# Substitutions in a nanobody against an IS30-like helix-turn-helix protein

The surface covered by the binder combined several short helices with an extended loop, mixing aromatic and aliphatic side chains with charged ones. It belonged to a transposase IS30-like HTH domain-containing protein from a marine sediment metagenome, and the sequence used may represent only one domain.

Target sequence: MCHKEKNFLEMKVIIKSEIDEENVNEYINRYLKSRYLKKEDLKRREHTKQKEDLIQQLKKRSNLSKRKIAILIGVNRETVRKASKEPSP

Starting nanobody (VHH) sequence: QVQLQESGGGSVQPGGSLTLSCAASGYDPFPDYTGWFRQAPGKENEGVAAIRRRDGSTTYADSVKGRFTISRDNAKDTVYLRMNSLKPEDTAIYYCASFIVFRSGRIIVAYWGQGTQVTVSS

Structure prediction before any mutation:
Amino acid sequence: MCHKEKNFLEMKVIIKSEIDEENVNEYINRYLKSRYLKKEDLKRREHTKQKEDLIQQLKKRSNLSKRKIAILIGVNRETVRKASKEPSP
Amino acid sequence: QVQLQESGGGSVQPGGSLTLSCAASGYDPFPDYTGWFRQAPGKENEGVAAIRRRDGSTTYADSVKGRFTISRDNAKDTVYLRMNSLKPEDTAIYYCASFIVFRSGRIIVAYWGQGTQVTVSS
Repeated sequence: MCHKEKNFLEMKVIIKSEIDEENVNEYINRYLKSRYLKKEDLKRREHTKQKEDLIQQLKKRSNLSKRKIAILIGVNRETVRKASKEPSP
Repeated sequence: QVQLQESGGGSVQPGGSLTLSCAASGYDPFPDYTGWFRQAPGKENEGVAAIRRRDGSTTYADSVKGRFTISRDNAKDTVYLRMNSLKPEDTAIYYCASFIVFRSGRIIVAYWGQGTQVTVSS
């Protein structure tokens, strides 16, 4: 028997612009999966753009501190502080 | 980065029909749903319908089931909302959105359209 996905529109989903501590790991994992990356790939120099984009998204869309973002991504706090919004391609 | 452009809004009498379109330009593989949200004056934003990129599965709010149909034309990168049997309570600004749904059911919207007005009144 196949279980169908729940109807998220019927679960009184609260539309939020913020990522928080409850969902941030899922967000990071889904972001990475969509780009065919694993978390360890963020250490590699060829993926610096994806790392910076993810930091910028967390700064824009979350209530997390720069310190928490740095821990989650595996960079120093200064790298998070310096990150700016990436221009549209 | 993705831009979403809605069209097809307008005024209709109760019982009427409208079809909204949401054309996407640009590419971002991250969001896995495209759908419609609406906001009536003085009310909270609510989900209406969504379609999943990966498999085309559809989801509807209870208030619109049986009356609204969401569909996608991949060749045109366009999602449609066909609205039948419209009621005054369907009056709202309708927003196209590209978004992520967490396992908990929470939604994070990556891209919003500008919105299109739908008014249902005699």

All structures and changes in binding described here were computed, and none was measured. Residues are numbered sequentially along each chain, not by an antibody scheme. Each substitution was made in the best design so far and compared with it.

## 1. I108->F

The CDR3 substitution I108->F ranked better and was carried forward. Isoleucine had rested against target E18, whereas phenylalanine reached target I19, Y27 and R61, probably because its broad ring could span them. Nearby, binder I107 gained backbone hydrogen bonds with target I14 and K16, although binder R106 lost its salt bridge to target D20.

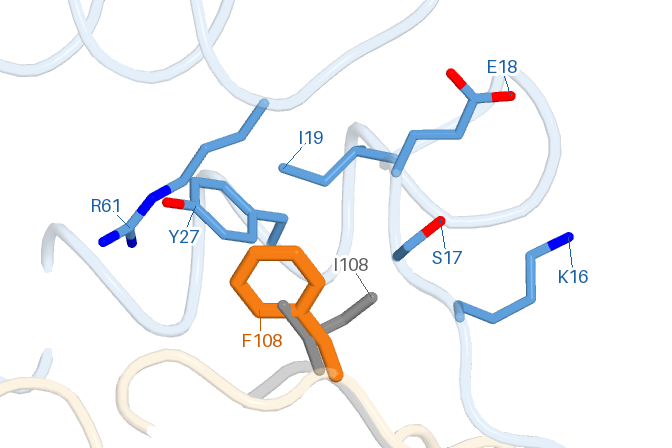
I108->F beside target E18, I19, Y27 and R61, with the old side chain in gray, the new one in orange and target residues in blue. Here and below, any dashes link polar atoms that lie close in one sampled model; the text counts only contacts that most of the models share.

## 2. F30->W

In CDR1, F30->W was predicted to impair binding and was dropped. Phenylalanine had lain against target Y27, R30 and Y31. Tryptophan kept the tyrosines but lost R30, suggesting that the larger ring fitted this helical surface less well.

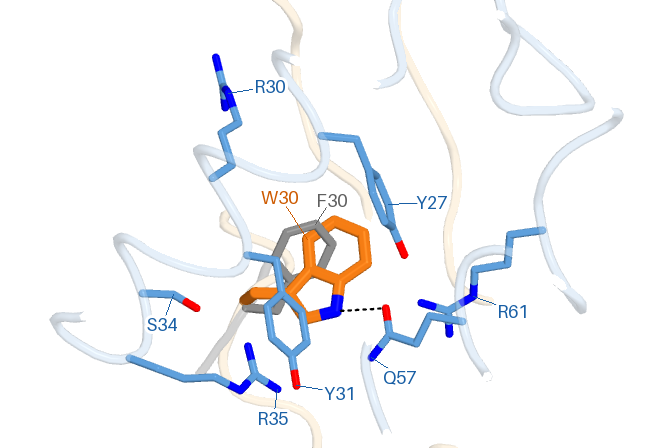
F30->W with target Y27, R30, Y31 and S34.

## 3. A50->L

The ranking was essentially unchanged by A50->L in CDR2, so alanine stayed. Leucine preserved the contact with target F8 and extended to L9, but binder Y33 lost its own contact with F8. The gain and loss may have offset each other.

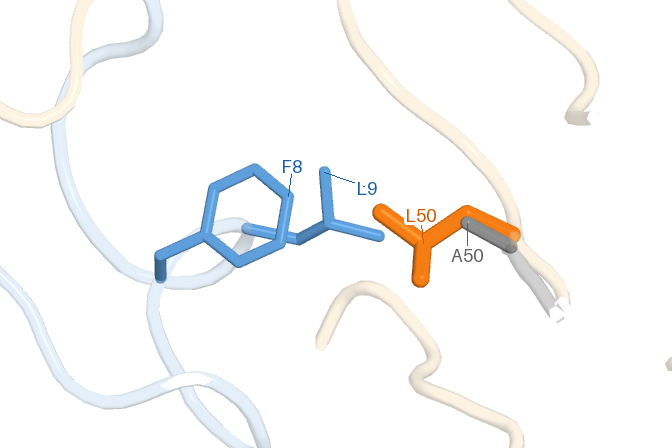
A50->L next to target F8 and L9.

## 4. F30->Y

F30->Y ranked far worse and was discarded. Tyrosine met target Y27, R30 and Y31 just as phenylalanine had, so the contacts did not explain the drop. One possibility is that its hydroxyl was shielded from water without finding a hydrogen-bond partner.

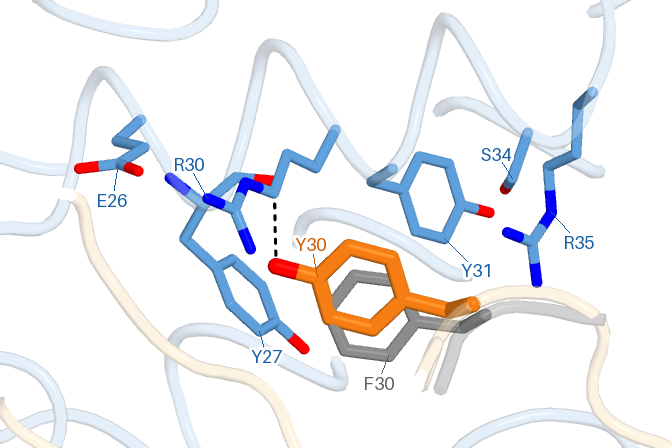
F30->Y alongside target Y27, R30 and Y31.

## 5. F108->V

F108->V was expected to hurt binding, and phenylalanine was retained. Where the ring had sat firmly against target I19, Y27 and R61, valine only grazed those residues and S17. It was probably too short to fill the space.

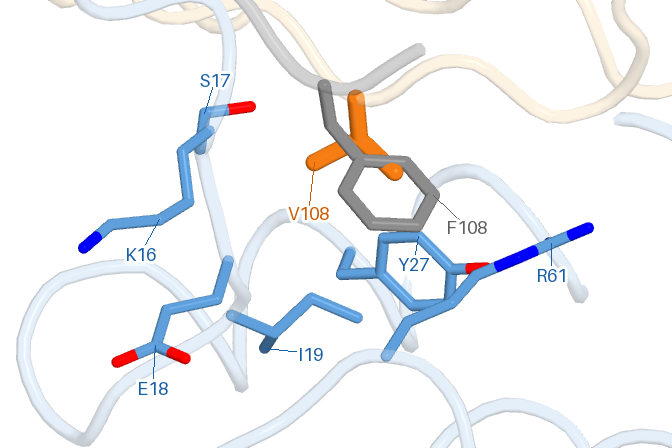
F108->V among target S17, I19, Y27 and R61.

## 6. F102->L

The CDR3 variant F102->L ranked worse and was set aside. Leucine still touched target N23 and E26 but no longer reached Y27. Loss of this contact between aromatic rings was a plausible cause.

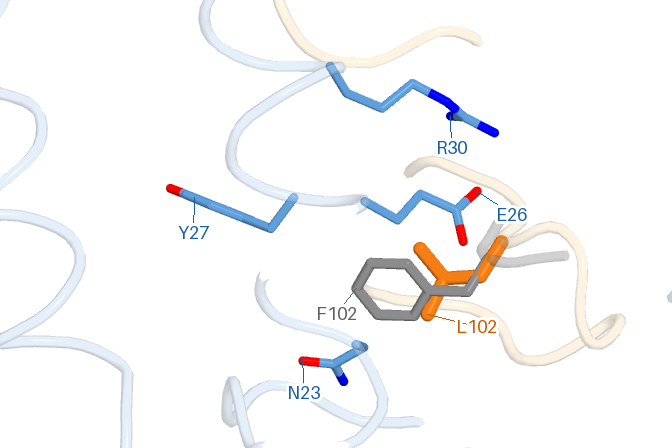
F102->L facing target N23, E26, Y27 and R30.

## 7. R106->K

R106->K, also in CDR3, was predicted to improve binding and joined the best design so far. Like arginine, lysine lay along target I14 and K16, close to the positive charge of K16, and formed a salt bridge with target E22. The unchanged contacts left the improvement unexplained.

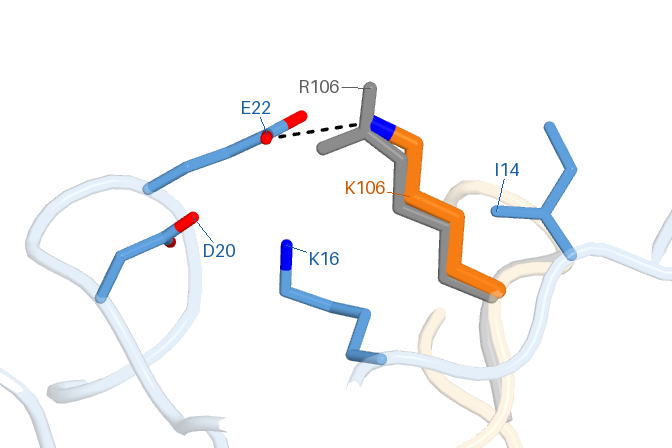
R106->K with target I14, K16, D20 and E22.

## 8. S104->E

A worse ranking followed S104->E in CDR3, which was not kept. Serine had made no lasting target contact, and glutamate merely brushed target M11. Binder K106 lost its salt bridge with target E22, perhaps because the added negative charge competed for the lysine.

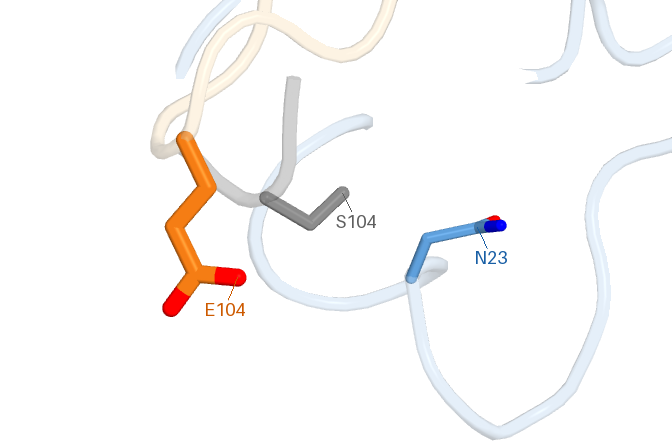
S104->E near target N23.

## 9. F108->L

F108->L was predicted to impair binding and was rejected. In the best design so far, phenylalanine touched target E18, I19, Y27 and R61, of which leucine retained only I19 and Y27. Taken with isoleucine and valine, this suggested that hydrophobicity alone could not replace the reach of the flat ring.

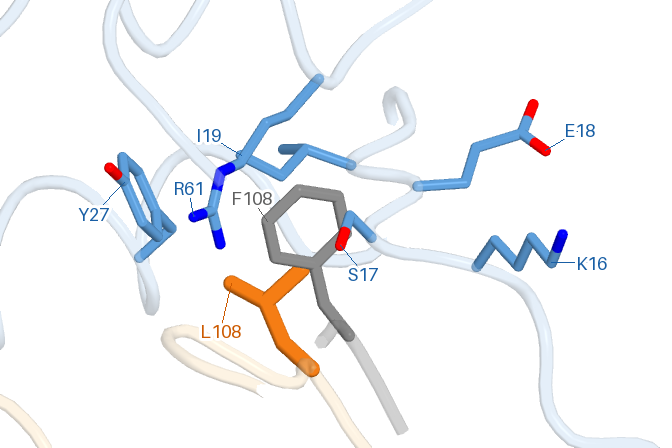
F108->L beside target E18, I19, Y27 and R61.

## 10. F30->L

F30->L was expected to help binding and was adopted. Leucine maintained the contacts with target Y27, R30 and Y31, while binder I100 newly settled against Y27. A compact, nonpolar side chain may have fitted here more easily than the aromatic rings, though its own contacts did not distinguish it from phenylalanine or tyrosine.

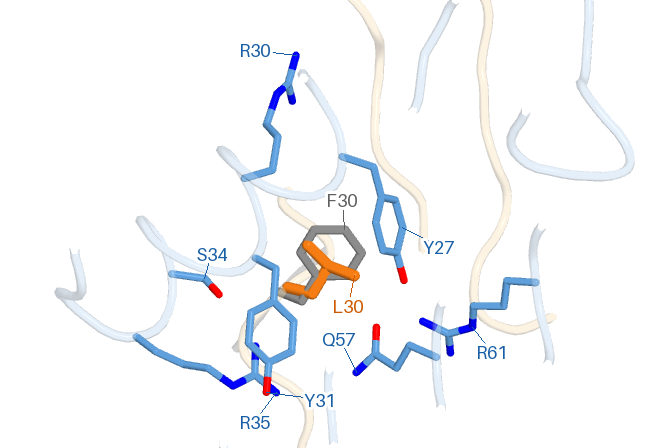
F30->L with target Y27, R30, Y31 and S34.

## 11. D28->E

With D28->E in CDR1, the design ranked far worse, and aspartate was retained. Aspartate had formed a salt bridge with target R35, but the variant could not be placed reliably on the target. Since the charge was conserved, side-chain length may have mattered, although there were no dependable contacts to confirm this.

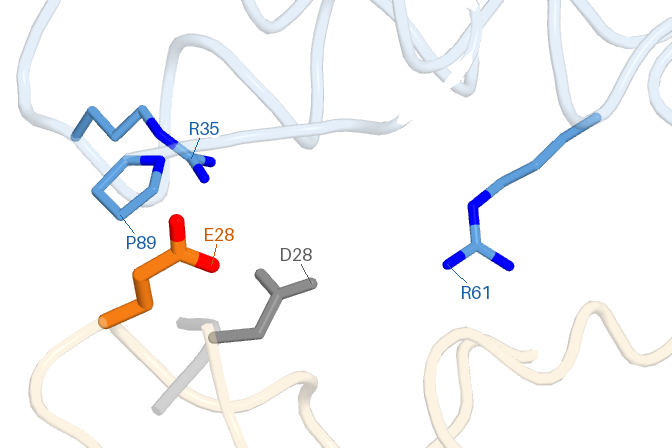
D28->E near target R35, R61 and P89.

## 12. F102->N

F102->N was predicted to impair binding severely and was dropped. By this round, the ring touched target K16, I19, N23, E26 and Y27, linking loop and helix. Asparagine yielded no trustworthy model of the complex. Together with the milder setback for leucine, this pointed to a need for a large hydrophobic side chain.

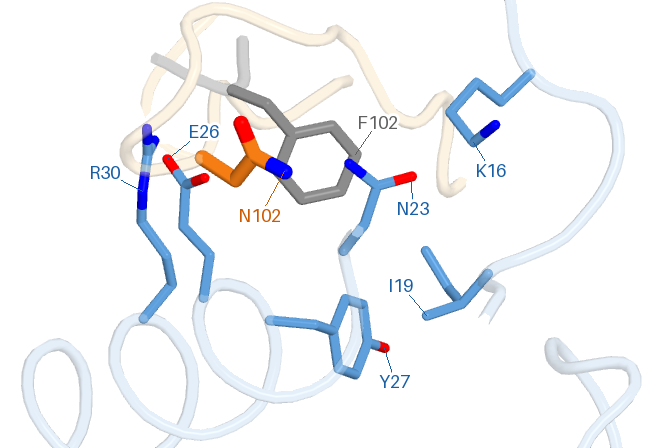
F102->N, with the variant laid onto the earlier design's pose, among target K16, I19, N23, E26 and Y27.

## 13. Y33->W

The CDR1 substitution Y33->W ranked far worse and went no further. Tyrosine had leaned on target F8, whereas tryptophan found no stable partner on the target. The binder shifted, and its L30, F102 and K106 lost contact with target Y31, K16 and I14, respectively. The bulkier ring probably did not fit the original arrangement.

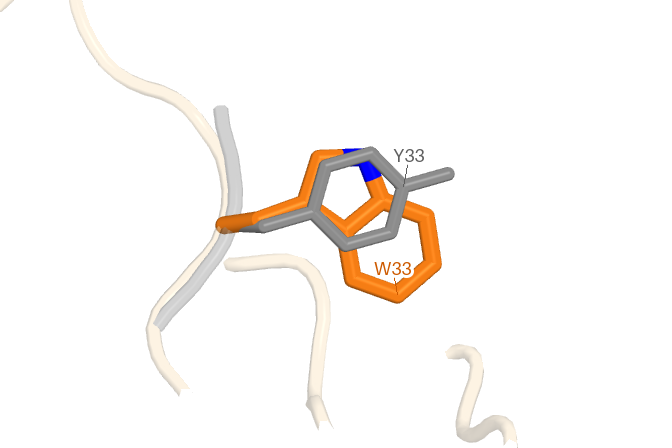
Y33->W, with the old binder laid onto the new pose and no target residue close enough to be drawn.

## 14. F99->W

F99->W in CDR3 was expected to hurt binding, so phenylalanine stayed. Either ring contacted target F8, and the variant even added a backbone hydrogen bond from binder A110 to target R61. The contacts offered no clear reason for the decline, though crowding around F8 was possible.

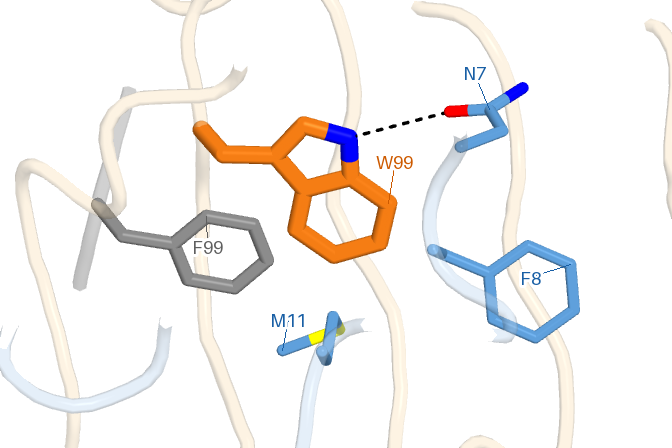
F99->W next to target N7, F8 and M11.

## 15. I107->Y

Predicted binding was greatly impaired by I107->Y in CDR3, which was discarded. Isoleucine had touched target F8 while its backbone paired with those of target I14 and K16. Tyrosine contacted target F8 and V13 and hydrogen-bonded to the F8 backbone, but the pairing disappeared, as did the contact between binder F37 and target I15. Accommodating the ring may have pulled CDR3 out of alignment with the target loop.

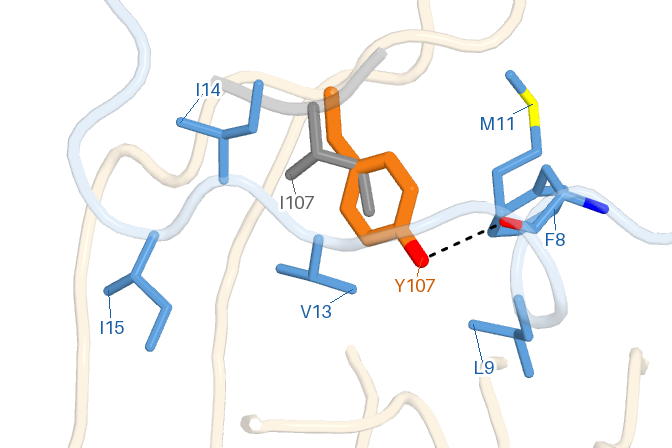
I107->Y alongside target F8, V13, I14 and I15.

## 16. V109->L

V109->L in CDR3 ranked worse and was not adopted. Valine had only skimmed target I15, while leucine touched target I14 and K16 and made backbone hydrogen bonds to I15 and R61. However, binder F37, F102 and K106 lost contact with target I15, K16 and I14, respectively, so the new interactions apparently came at the expense of existing ones.

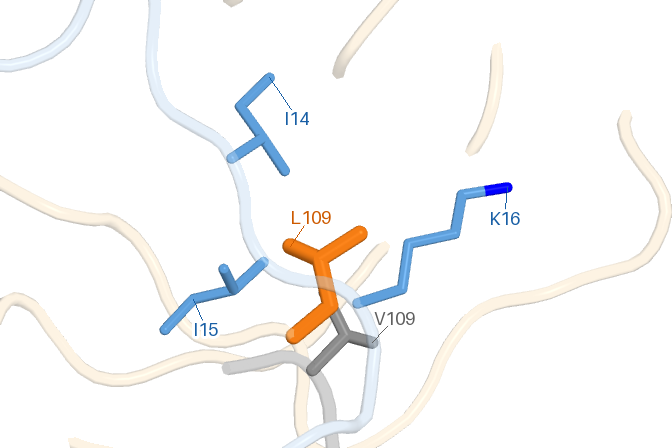
V109->L beside target I14, I15 and K16.

## 17. Y111->W

Y111->W, at the end of CDR3, was expected neither to help nor to hurt, and tyrosine remained. Its hydrogen bond to target R61 gave way to a glancing contact from tryptophan. That bond may have contributed little, or been offset by a new backbone hydrogen bond from binder Y60 to target N7.

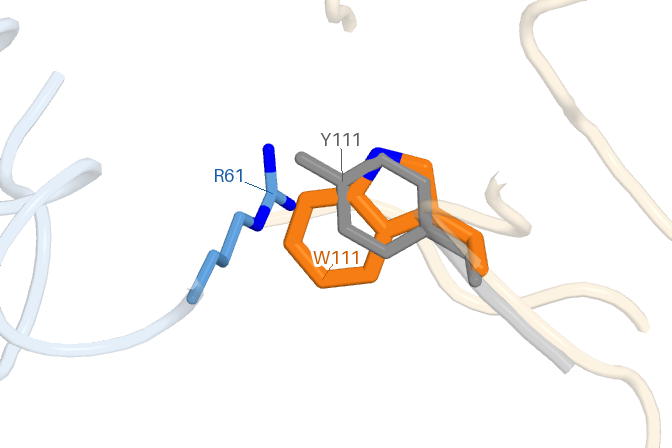
Y111->W near target R61.

## 18. T58->E

The CDR2 variant T58->E ranked about the same and was not carried forward. Neither side chain engaged the target consistently, which probably explained the tolerance, although neighboring binder T59 lost contact with target F8.

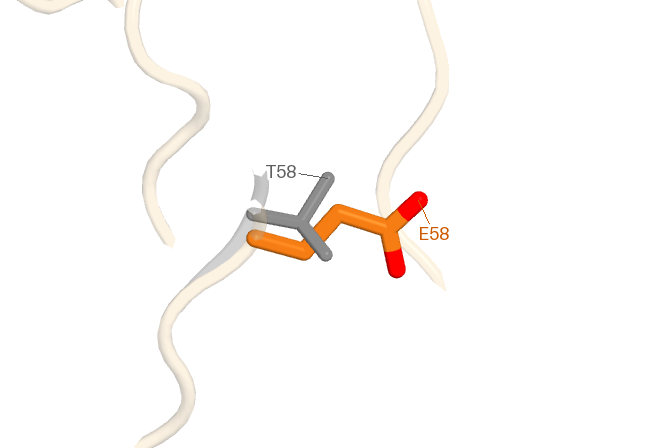
T58->E, with no target residue near enough to be drawn.

## The final design

The best design overall combined I108->F, R106->K and F30->L. It ranked far better than the starting nanobody, and its interface was predicted with confidence.

Final sequence: QVQLQESGGGSVQPGGSLTLSCAASGYDPLPDYTGWFRQAPGKENEGVAAIRRRDGSTTYADSVKGRFTISRDNAKDTVYLRMNSLKPEDTAIYYCASFIVFRSGKIFVAYWGQGTQVTVSS

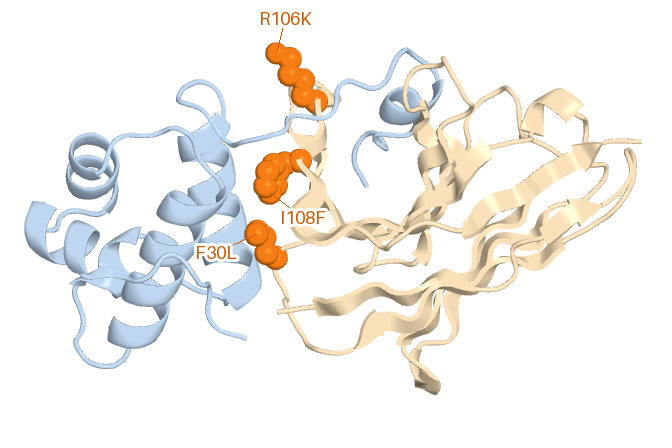
The whole final complex, with the target in pale blue, the binder in pale orange and the side chains that differ from the start as orange spheres.

## What this target wanted from a binder

The predictions favored a hydrophobic cluster around target Y27, with phenylalanine at binder positions 102 and 108 and the more compact leucine at 30. Smaller side chains at 102 or 108 and aromatic rings at 30 ranked worse.

Around target F8, they favored keeping binder Y33, F99 and I107 over bulkier replacements, with the I107 backbone paired to the target loop. Among charged binder residues, aspartate was preferred to glutamate at 28, opposite target R35, and lysine to arginine at 106, opposite target E22.

The predictions argued against glutamate at binder position 104, and against extra bulk at 107 or 109 that gained local contacts while loosening the hold of other binder residues on target I14, I15 and K16.